# Side-chain swaps in a nanobody against a peptidylprolyl isomerase

Target, a peptidylprolyl isomerase: IGFEEDTIAKNRTGTQPTATSNVTVAYKGYFTNGTTFDQSDSAGISFGLNQVIKGWTEGIPHFKTGGSGILLVPSHLGYGNNAMGPIPGGSALIFDVKLISVN

Starting nanobody, numbered sequentially along the chain: QVQLQESGGGLVQSGGSLRLSCAASRNDIGFLAAGWYRQAPGNQRELVASIAGLHGTYYVDSVKGRFTISRDIAENTVYLQMNSLNPEDTAVYYCKGLFNEDDELINYWGKGTQVTVSS

Co-folded model of the target and the binder:
Amino acid sequence: IGFEEDTIAKNRTGTQPTATSNVTVAYKGYFTNGTTFDQSDSAGISFGLNQVIKGWTEGIPHFKTGGSGILLVPSHLGYGNNAMGPIPGGSALIFDVKLISVN
Amino acid sequence: QVQLQESGGGLVQSGGSLRLSCAASRNDIGFLAAGWYRQAPGNQRELVASIAGLHGTYYVDSVKGRFTISRDIAENTVYLQMNSLNPEDTAVYYCKGLFNEDDELINYWGKGTQVTVSS
């Protein structure tokens, strides 16, 4: 998994989630060609990190509340060889994410 | 080792609505993706709608604008809202879910729920 984090100064006291935390995340998911396949609004969506693709389960805990960055998710940490909705099998995925809260 | 339980099927008049639910037997792992399929007698099982992640939806042309797939993350449940039903929608509807179980991506099928649309 690849990620990039750039908001350390904003989160001196921020809470860091674990792999089973419930979090609120704003995100945009797109393919390597830039085509978007999924996106939240700026308020984000709440979910358990045990209920998402492995790339998010492993990647989101690298952020603290208020942090943002990019997750680069190879297909085996995403949906694998399964074609799912707009996502072809074997797709590498890119997510712009902002961790709004750890709930 | 996930079991999927469909519900919400039944008999409805043409033009009516039904909402199908597909609940996973566990809450410690969630749907990574899901699909609704249907099979009318004498036909092959066909995809109706699918969802990947939170909002990545796909619909076959025959149901676009009438059916909506969605999920409730907290209840680990996937839904199919079916509006403007017609007799051609009559079929057994199956839920298929993709899960990450012990670092392995596994698909599970539900047992199906009957939808019957009368003219």

All structures and outcomes here were predicted by computer, and none was tested experimentally.

## Leu32Tyr + Gly56Pro + Leu98Lys

In the starting nanobody, Leu32 packed against target Val52, Ile53 and Tyr79, and Leu98 against target Tyr79, Asn82 and Met84. Gly56 grazed target Phe37, Asp38, Gly85 and Pro86. Swapping all three greatly reduced predicted binding. The model could not place this variant reliably; a charge or extra bulk at a largely hydrophobic surface may have been responsible.

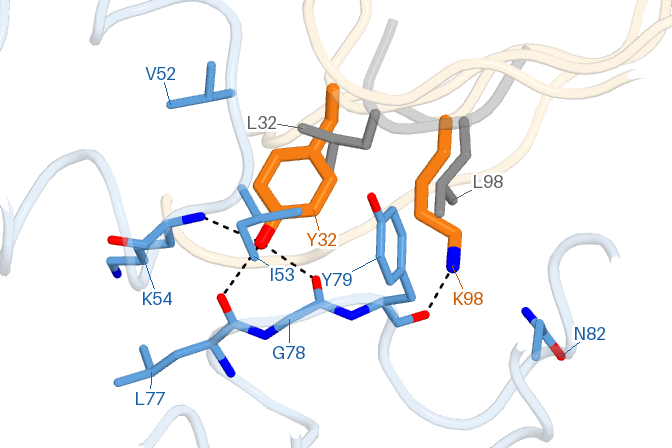
Leu32Tyr and Leu98Lys, with old side chains gray and new ones orange, near target Val52, Ile53, Tyr79 and Asn82 in blue. Dashes in these pictures mark polar contacts in a single prediction; the discussion ignores those that don't recur across predictions.

## Phe31Pro + Leu32Phe + Gly53Asp

Binder Phe31 brushed target Gln51, Leu32 sat in its hydrophobic patch, and the Gly53 backbone hydrogen-bonded to target Tyr79. These swaps were predicted to destabilize the complex severely. No dependable pose emerged, perhaps because positions 32 and 53 had little spare room.

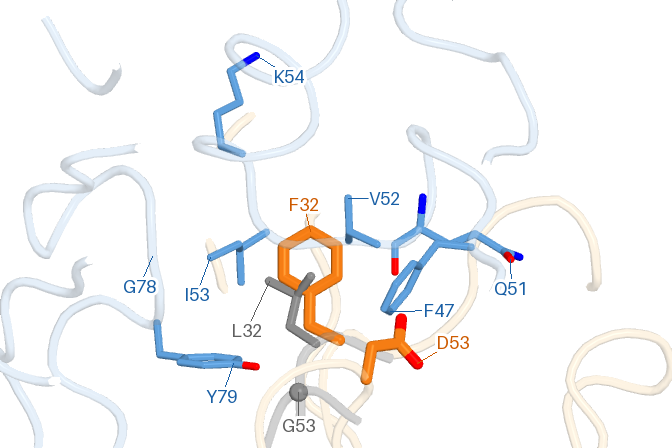
Leu32Phe and Gly53Asp near target Phe47, Val52, Ile53 and Tyr79.

## Gly30Lys + Ala33Leu + Gly56Asn

Binder Gly30 lay near target Asn50 and Gln51, Ala33 rested on target Tyr79 and Met84, and Gly56 skirted target Phe37. The variant was less likely to bind, by the model. Its placement was uncertain, leaving the cause open.

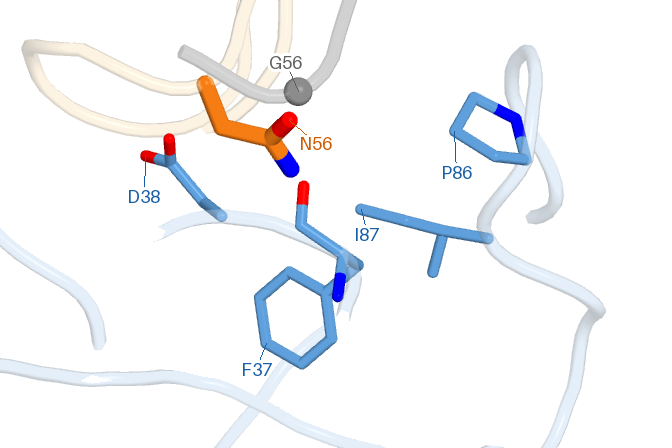
Gly56Asn beside target Phe37, Asp38, Pro86 and Ile87.

## Ala34Leu + Gly56His + Asn107Tyr

Binder Ala34 and Gly56 lightly touched target Met84 and Pro86, respectively, while Asn107 hydrogen-bonded to target Asn82. Replacing them was expected to hurt. No clear pose was found; all three residues grew, so crowding was plausible.

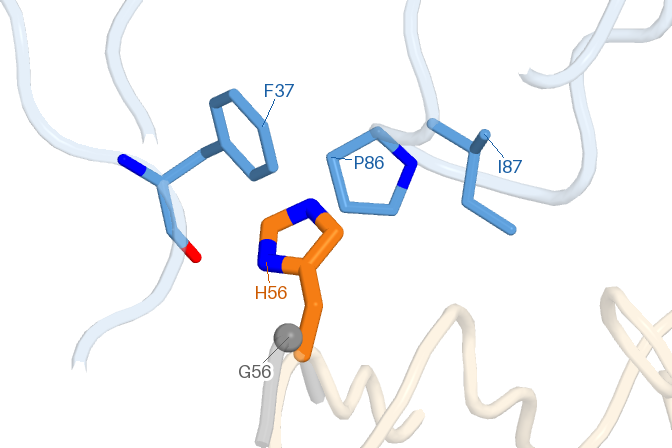
Gly56His beside target Phe37, Pro86 and Ile87.

## Ala33Val + Leu54Asn + Asn107His

Binder Leu54 packed against target Ile45 and made a backbone hydrogen bond to target Asp38. Ala33 met target Tyr79 and Met84, and Asn107 bonded to target Asn82. Predicted binding was reduced. The new contacts were unresolved, but polar asparagine may have been a poor partner for target Ile45.

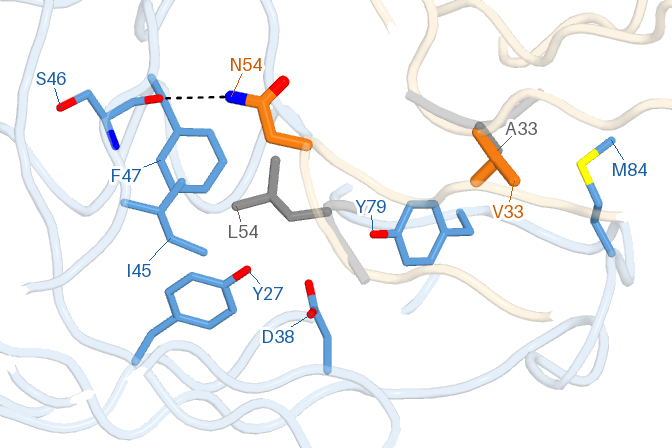
Leu54Asn and Ala33Val near target Asp38, Ile45, Tyr79 and Met84.

## Asp28Glu + Asp103Asn + Asn107Leu

Binder Asp28 made a backbone hydrogen bond to target Asn50, Asp103 a salt bridge with target Lys54, and Asn107 its bond to target Asn82. The combination was predicted to be harmful. Glu28 held no steady contact, Asn103 kept only a hydrogen bond to target Lys54, and Leu107 leaned on target Asn82. Binder His55 gained target Ile45, but Ser50 and Tyr58 lost target Gly85. Weakening several polar links probably outweighed the new packing.

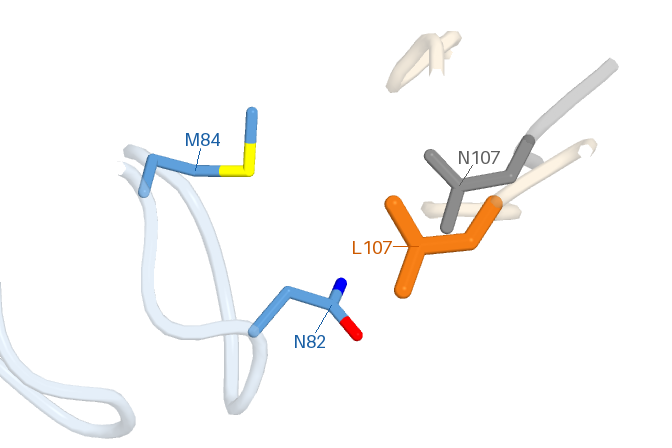
Asn107Leu beside target Asn82 and Met84.

## Leu54Arg + His55Asn + Gly56Thr

In the binder's CDR2 loop, Leu54 and His55 formed backbone hydrogen bonds to target Asp38, with Gly56 close by. The swaps were predicted to destabilize the complex. The pose became unreliable, possibly because branched threonine distorted the loop or arginine brought charge beside target Ile45.

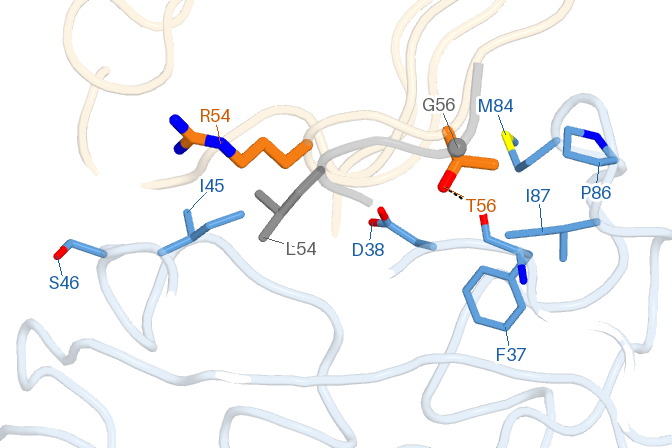
Gly56Thr and Leu54Arg near target Phe37, Asp38, Ile45 and Pro86.

## Gly30His + Ala33Val + Leu98Gln

Binder Gly30 grazed target Asn50 and Gln51, while Ala33 and Leu98 both pressed on target Tyr79 and Met84. By the model, this variant was far less likely to bind. It had no settled pose. As with lysine earlier, a polar residue at 98 may have spoiled hydrophobic packing, though neither was tested alone.

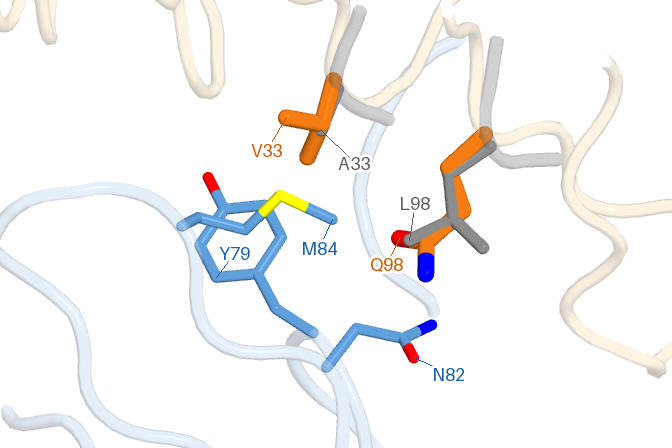
Leu98Gln and Ala33Val near target Tyr79, Asn82 and Met84.

## Leu54Ile + Leu105Met + Asn107Leu

Binder Leu54 touched target Asp38 and Ile45, Leu105 target Tyr79, and Asn107 target Asn82. Predicted binding was essentially unchanged, and the starting design remained the current lead. Ile54 and Met105 kept the old contacts, as conservative swaps often do. Leu107 lost the hydrogen bond and Leu98 its contact with target Asn82, suggesting that neither was indispensable.

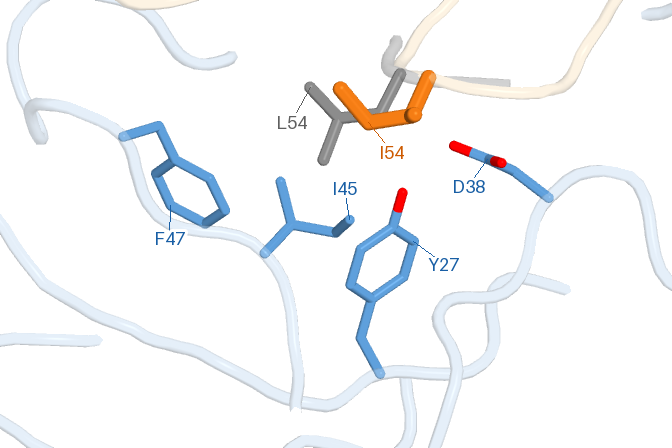
Leu54Ile among target Tyr27, Asp38, Ile45 and Phe47.

## Gly56Asp

Binder Gly56 only skimmed target Phe37, Asp38, Gly85 and Pro86. This single swap was expected to hurt badly, and it left no credible pose. Repulsion from target Asp38 may have contributed, but variants carrying proline, asparagine, histidine or threonine here had also lost ground. A need for glycine's small size or backbone freedom would fit them all.

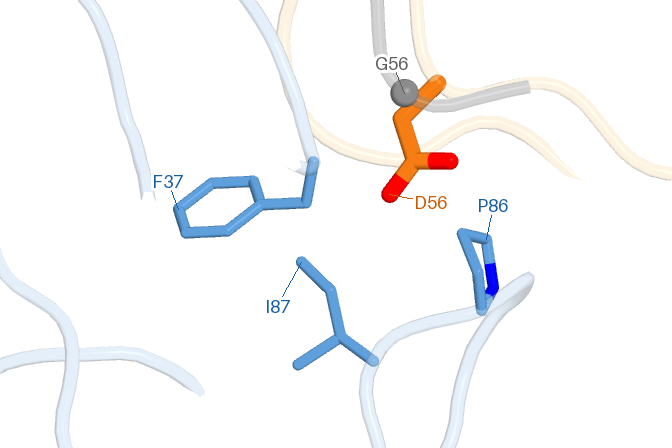
Gly56Asp beside target Phe37, Pro86 and Ile87.

## Asp28Asn + Leu54Val + Tyr58Val

Binder Asp28 bonded to target Asn50, Leu54 met target Asp38 and Ile45, and Tyr58 lay against target Gly85. Predicted binding was greatly improved, and this variant became the current lead. Asn28 and Val54 preserved the old contacts, while Val58 reached target Pro86 as well as Gly85. So small a change in contacts did not explain so large a gain.

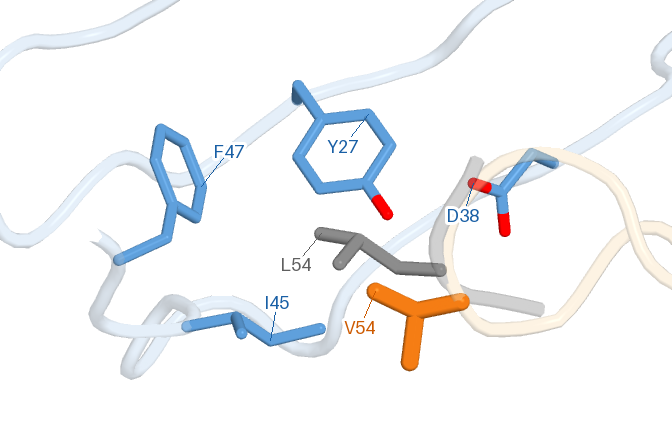
Leu54Val among target Tyr27, Asp38, Ile45 and Phe47.

## Gly30Pro + Asn100Asp + Asn107Val

In the current lead, Gly30 brushed target Asn50 and Gln51, Asn100 grazed target Lys54, and Asn107 bonded to target Asn82. The swaps were predicted to be harmful. Pro30 and Val107 packed against target Gln51 and Asn82, respectively, and Asp100 formed no salt bridge. Binder Leu32 lost target Ile53 and Tyr79, perhaps because proline reshaped CDR1.

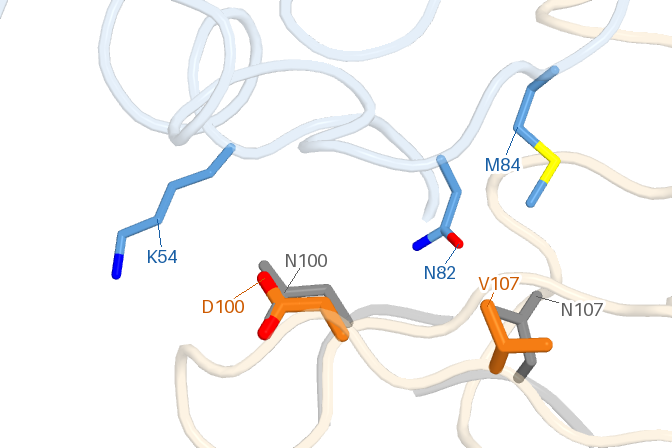
Asn107Val and Asn100Asp near target Lys54, Asn82 and Met84.

## Ala33Leu + Val54Phe + His55Tyr

Binder Ala33 touched target Tyr79 and Met84, Val54 touched target Ile45, and both Val54 and His55 made backbone bonds to target Asp38. The swaps were predicted to stabilize the complex, and all joined the current lead.

Those contacts survived. Phe54 also reached target Tyr27, Phe47 and Val52, while Tyr55 spread over target Gln39, Ser40 and Ile45. Elsewhere, binder Ser50 and Lys96 gained packing on target Met84, although hydrogen bonds from Leu32 and Ser50 disappeared. The aromatic rings probably covered the hydrophobic surface more fully, but no swap could be credited separately.

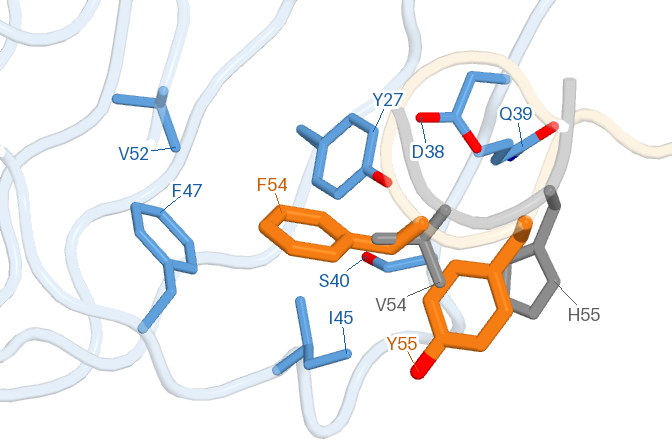
Val54Phe and His55Tyr among target Tyr27, Gln39, Ser40, Ile45, Phe47 and Val52.

## Leu33Ile + Gly53Glu + Leu105Asn

Binder Leu33 and Leu105 packed against target Tyr79, and Gly53 now only grazed target Asp38 and Tyr79. Predicted binding was sharply reduced, with no trustworthy pose. As with aspartate earlier, an acid at 53 may have been crowded or repelled by target Asp38; Asn105 also gave up a hydrophobic side chain.

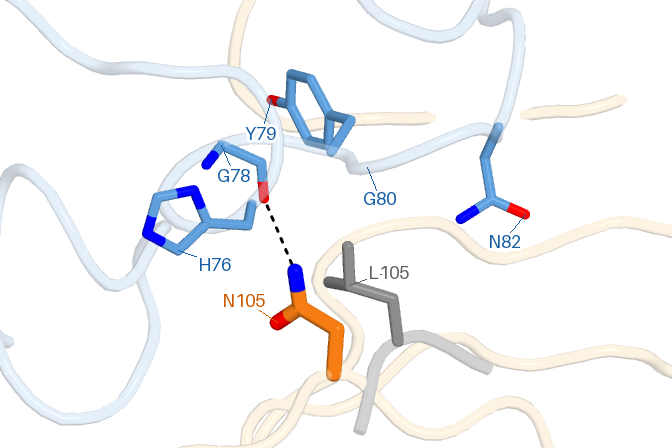
Leu105Asn near target His76, Tyr79 and Asn82.

## Gly35Thr

Binder Gly35 made glancing contact with target Met84. Threonine here was expected to hurt. It found no steady partner, and although Gly53 regained its bond to target Tyr79, binder Ser50, Ala52 and Tyr55 lost target Met84, Ile87 and Gln39, respectively. The added bulk may have shifted CDR2.

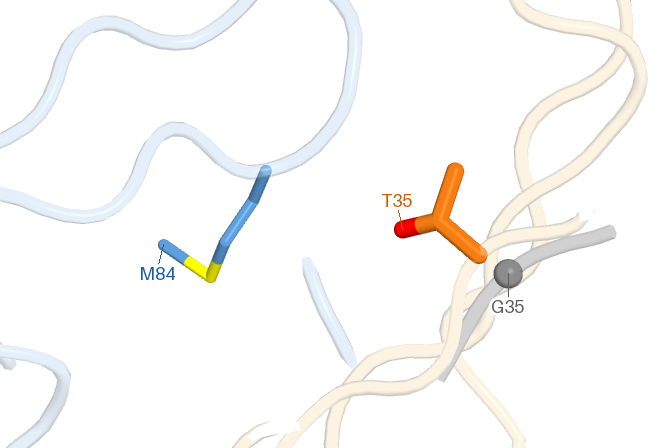
Gly35Thr near target Met84.

## Val58Tyr

Binder Val58 by now packed only against target Pro86. Restoring the original tyrosine was predicted to be helpful, and this variant became the current lead. The ring covered target Gly85 and Pro86, probably because a flat face suits a glycine-proline stretch. The earlier large gain may therefore have come from Asp28Asn or Leu54Val, though the surrounding residues had since changed.

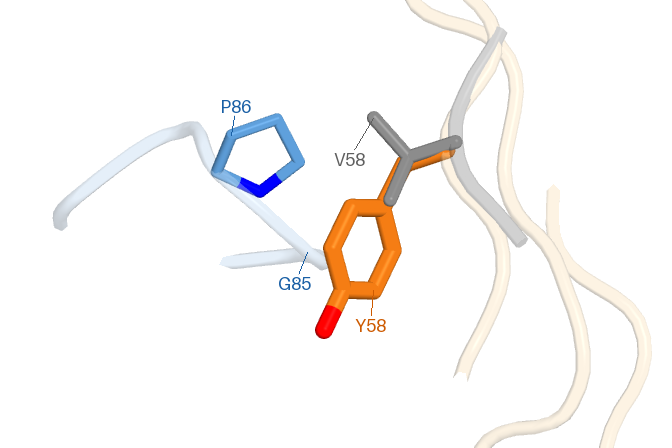
Val58Tyr beside target Gly85 and Pro86.

## Phe31Ile + Gly35Gln + Ser50Ile

Binder Phe31 brushed target Gln51, while Gly35 grazed target Met84 and Ser50 packed against it. The variant was less likely to bind, by the model. Ile50 kept that contact, but Ile31 and Gln35 held none. Despite gains elsewhere, binder Ala52, Phe54 and Lys96 lost target Ile87, Val52 and Met84, respectively. A side chain at 35 may again have displaced its neighbours.

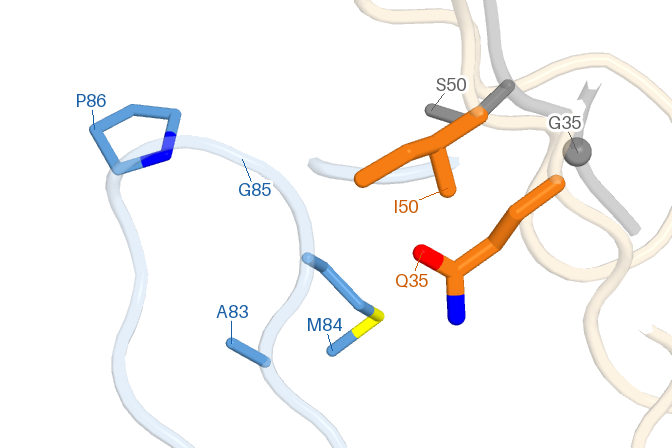
Ser50Ile and Gly35Gln near target Met84, Gly85 and Pro86.

## Asp28Asn + Ala33Leu + Leu54Phe + His55Tyr

The best design, reached with Val58Tyr, carried these four net swaps, and its predicted binding was greatly improved over the start.

Final nanobody: QVQLQESGGGLVQSGGSLRLSCAASRNNIGFLLAGWYRQAPGNQRELVASIAGFYGTYYVDSVKGRFTISRDIAENTVYLQMNSLNPEDTAVYYCKGLFNEDDELINYWGKGTQVTVSS

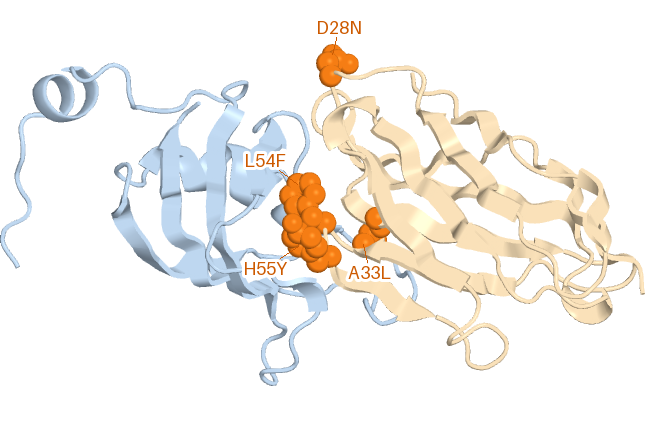
The final complex, with the target pale blue, the binder pale orange and side chains that differ from the start as orange spheres.

The predictions favored aromatic residues at binder positions 54 and 55, around target Ile45, and tyrosine at 58, over target Gly85 and Pro86. Leucines at 32, 33, 98 and 105 surrounded target Tyr79. Backbone hydrogen bonds joined binder residues 54 to 56 with target Asp38 and Asn28 with target Asn50, while Asp103 paired with target Lys54.

The clearest things to avoid, by the model, were side chains at binder Gly56 and Gly35, even though both glycines began with only faint contacts. More tentatively, because these swaps came in combinations, the predictions disfavored acids at 53, aromatic rings at 32, and polar residues at 54, 98 and 105.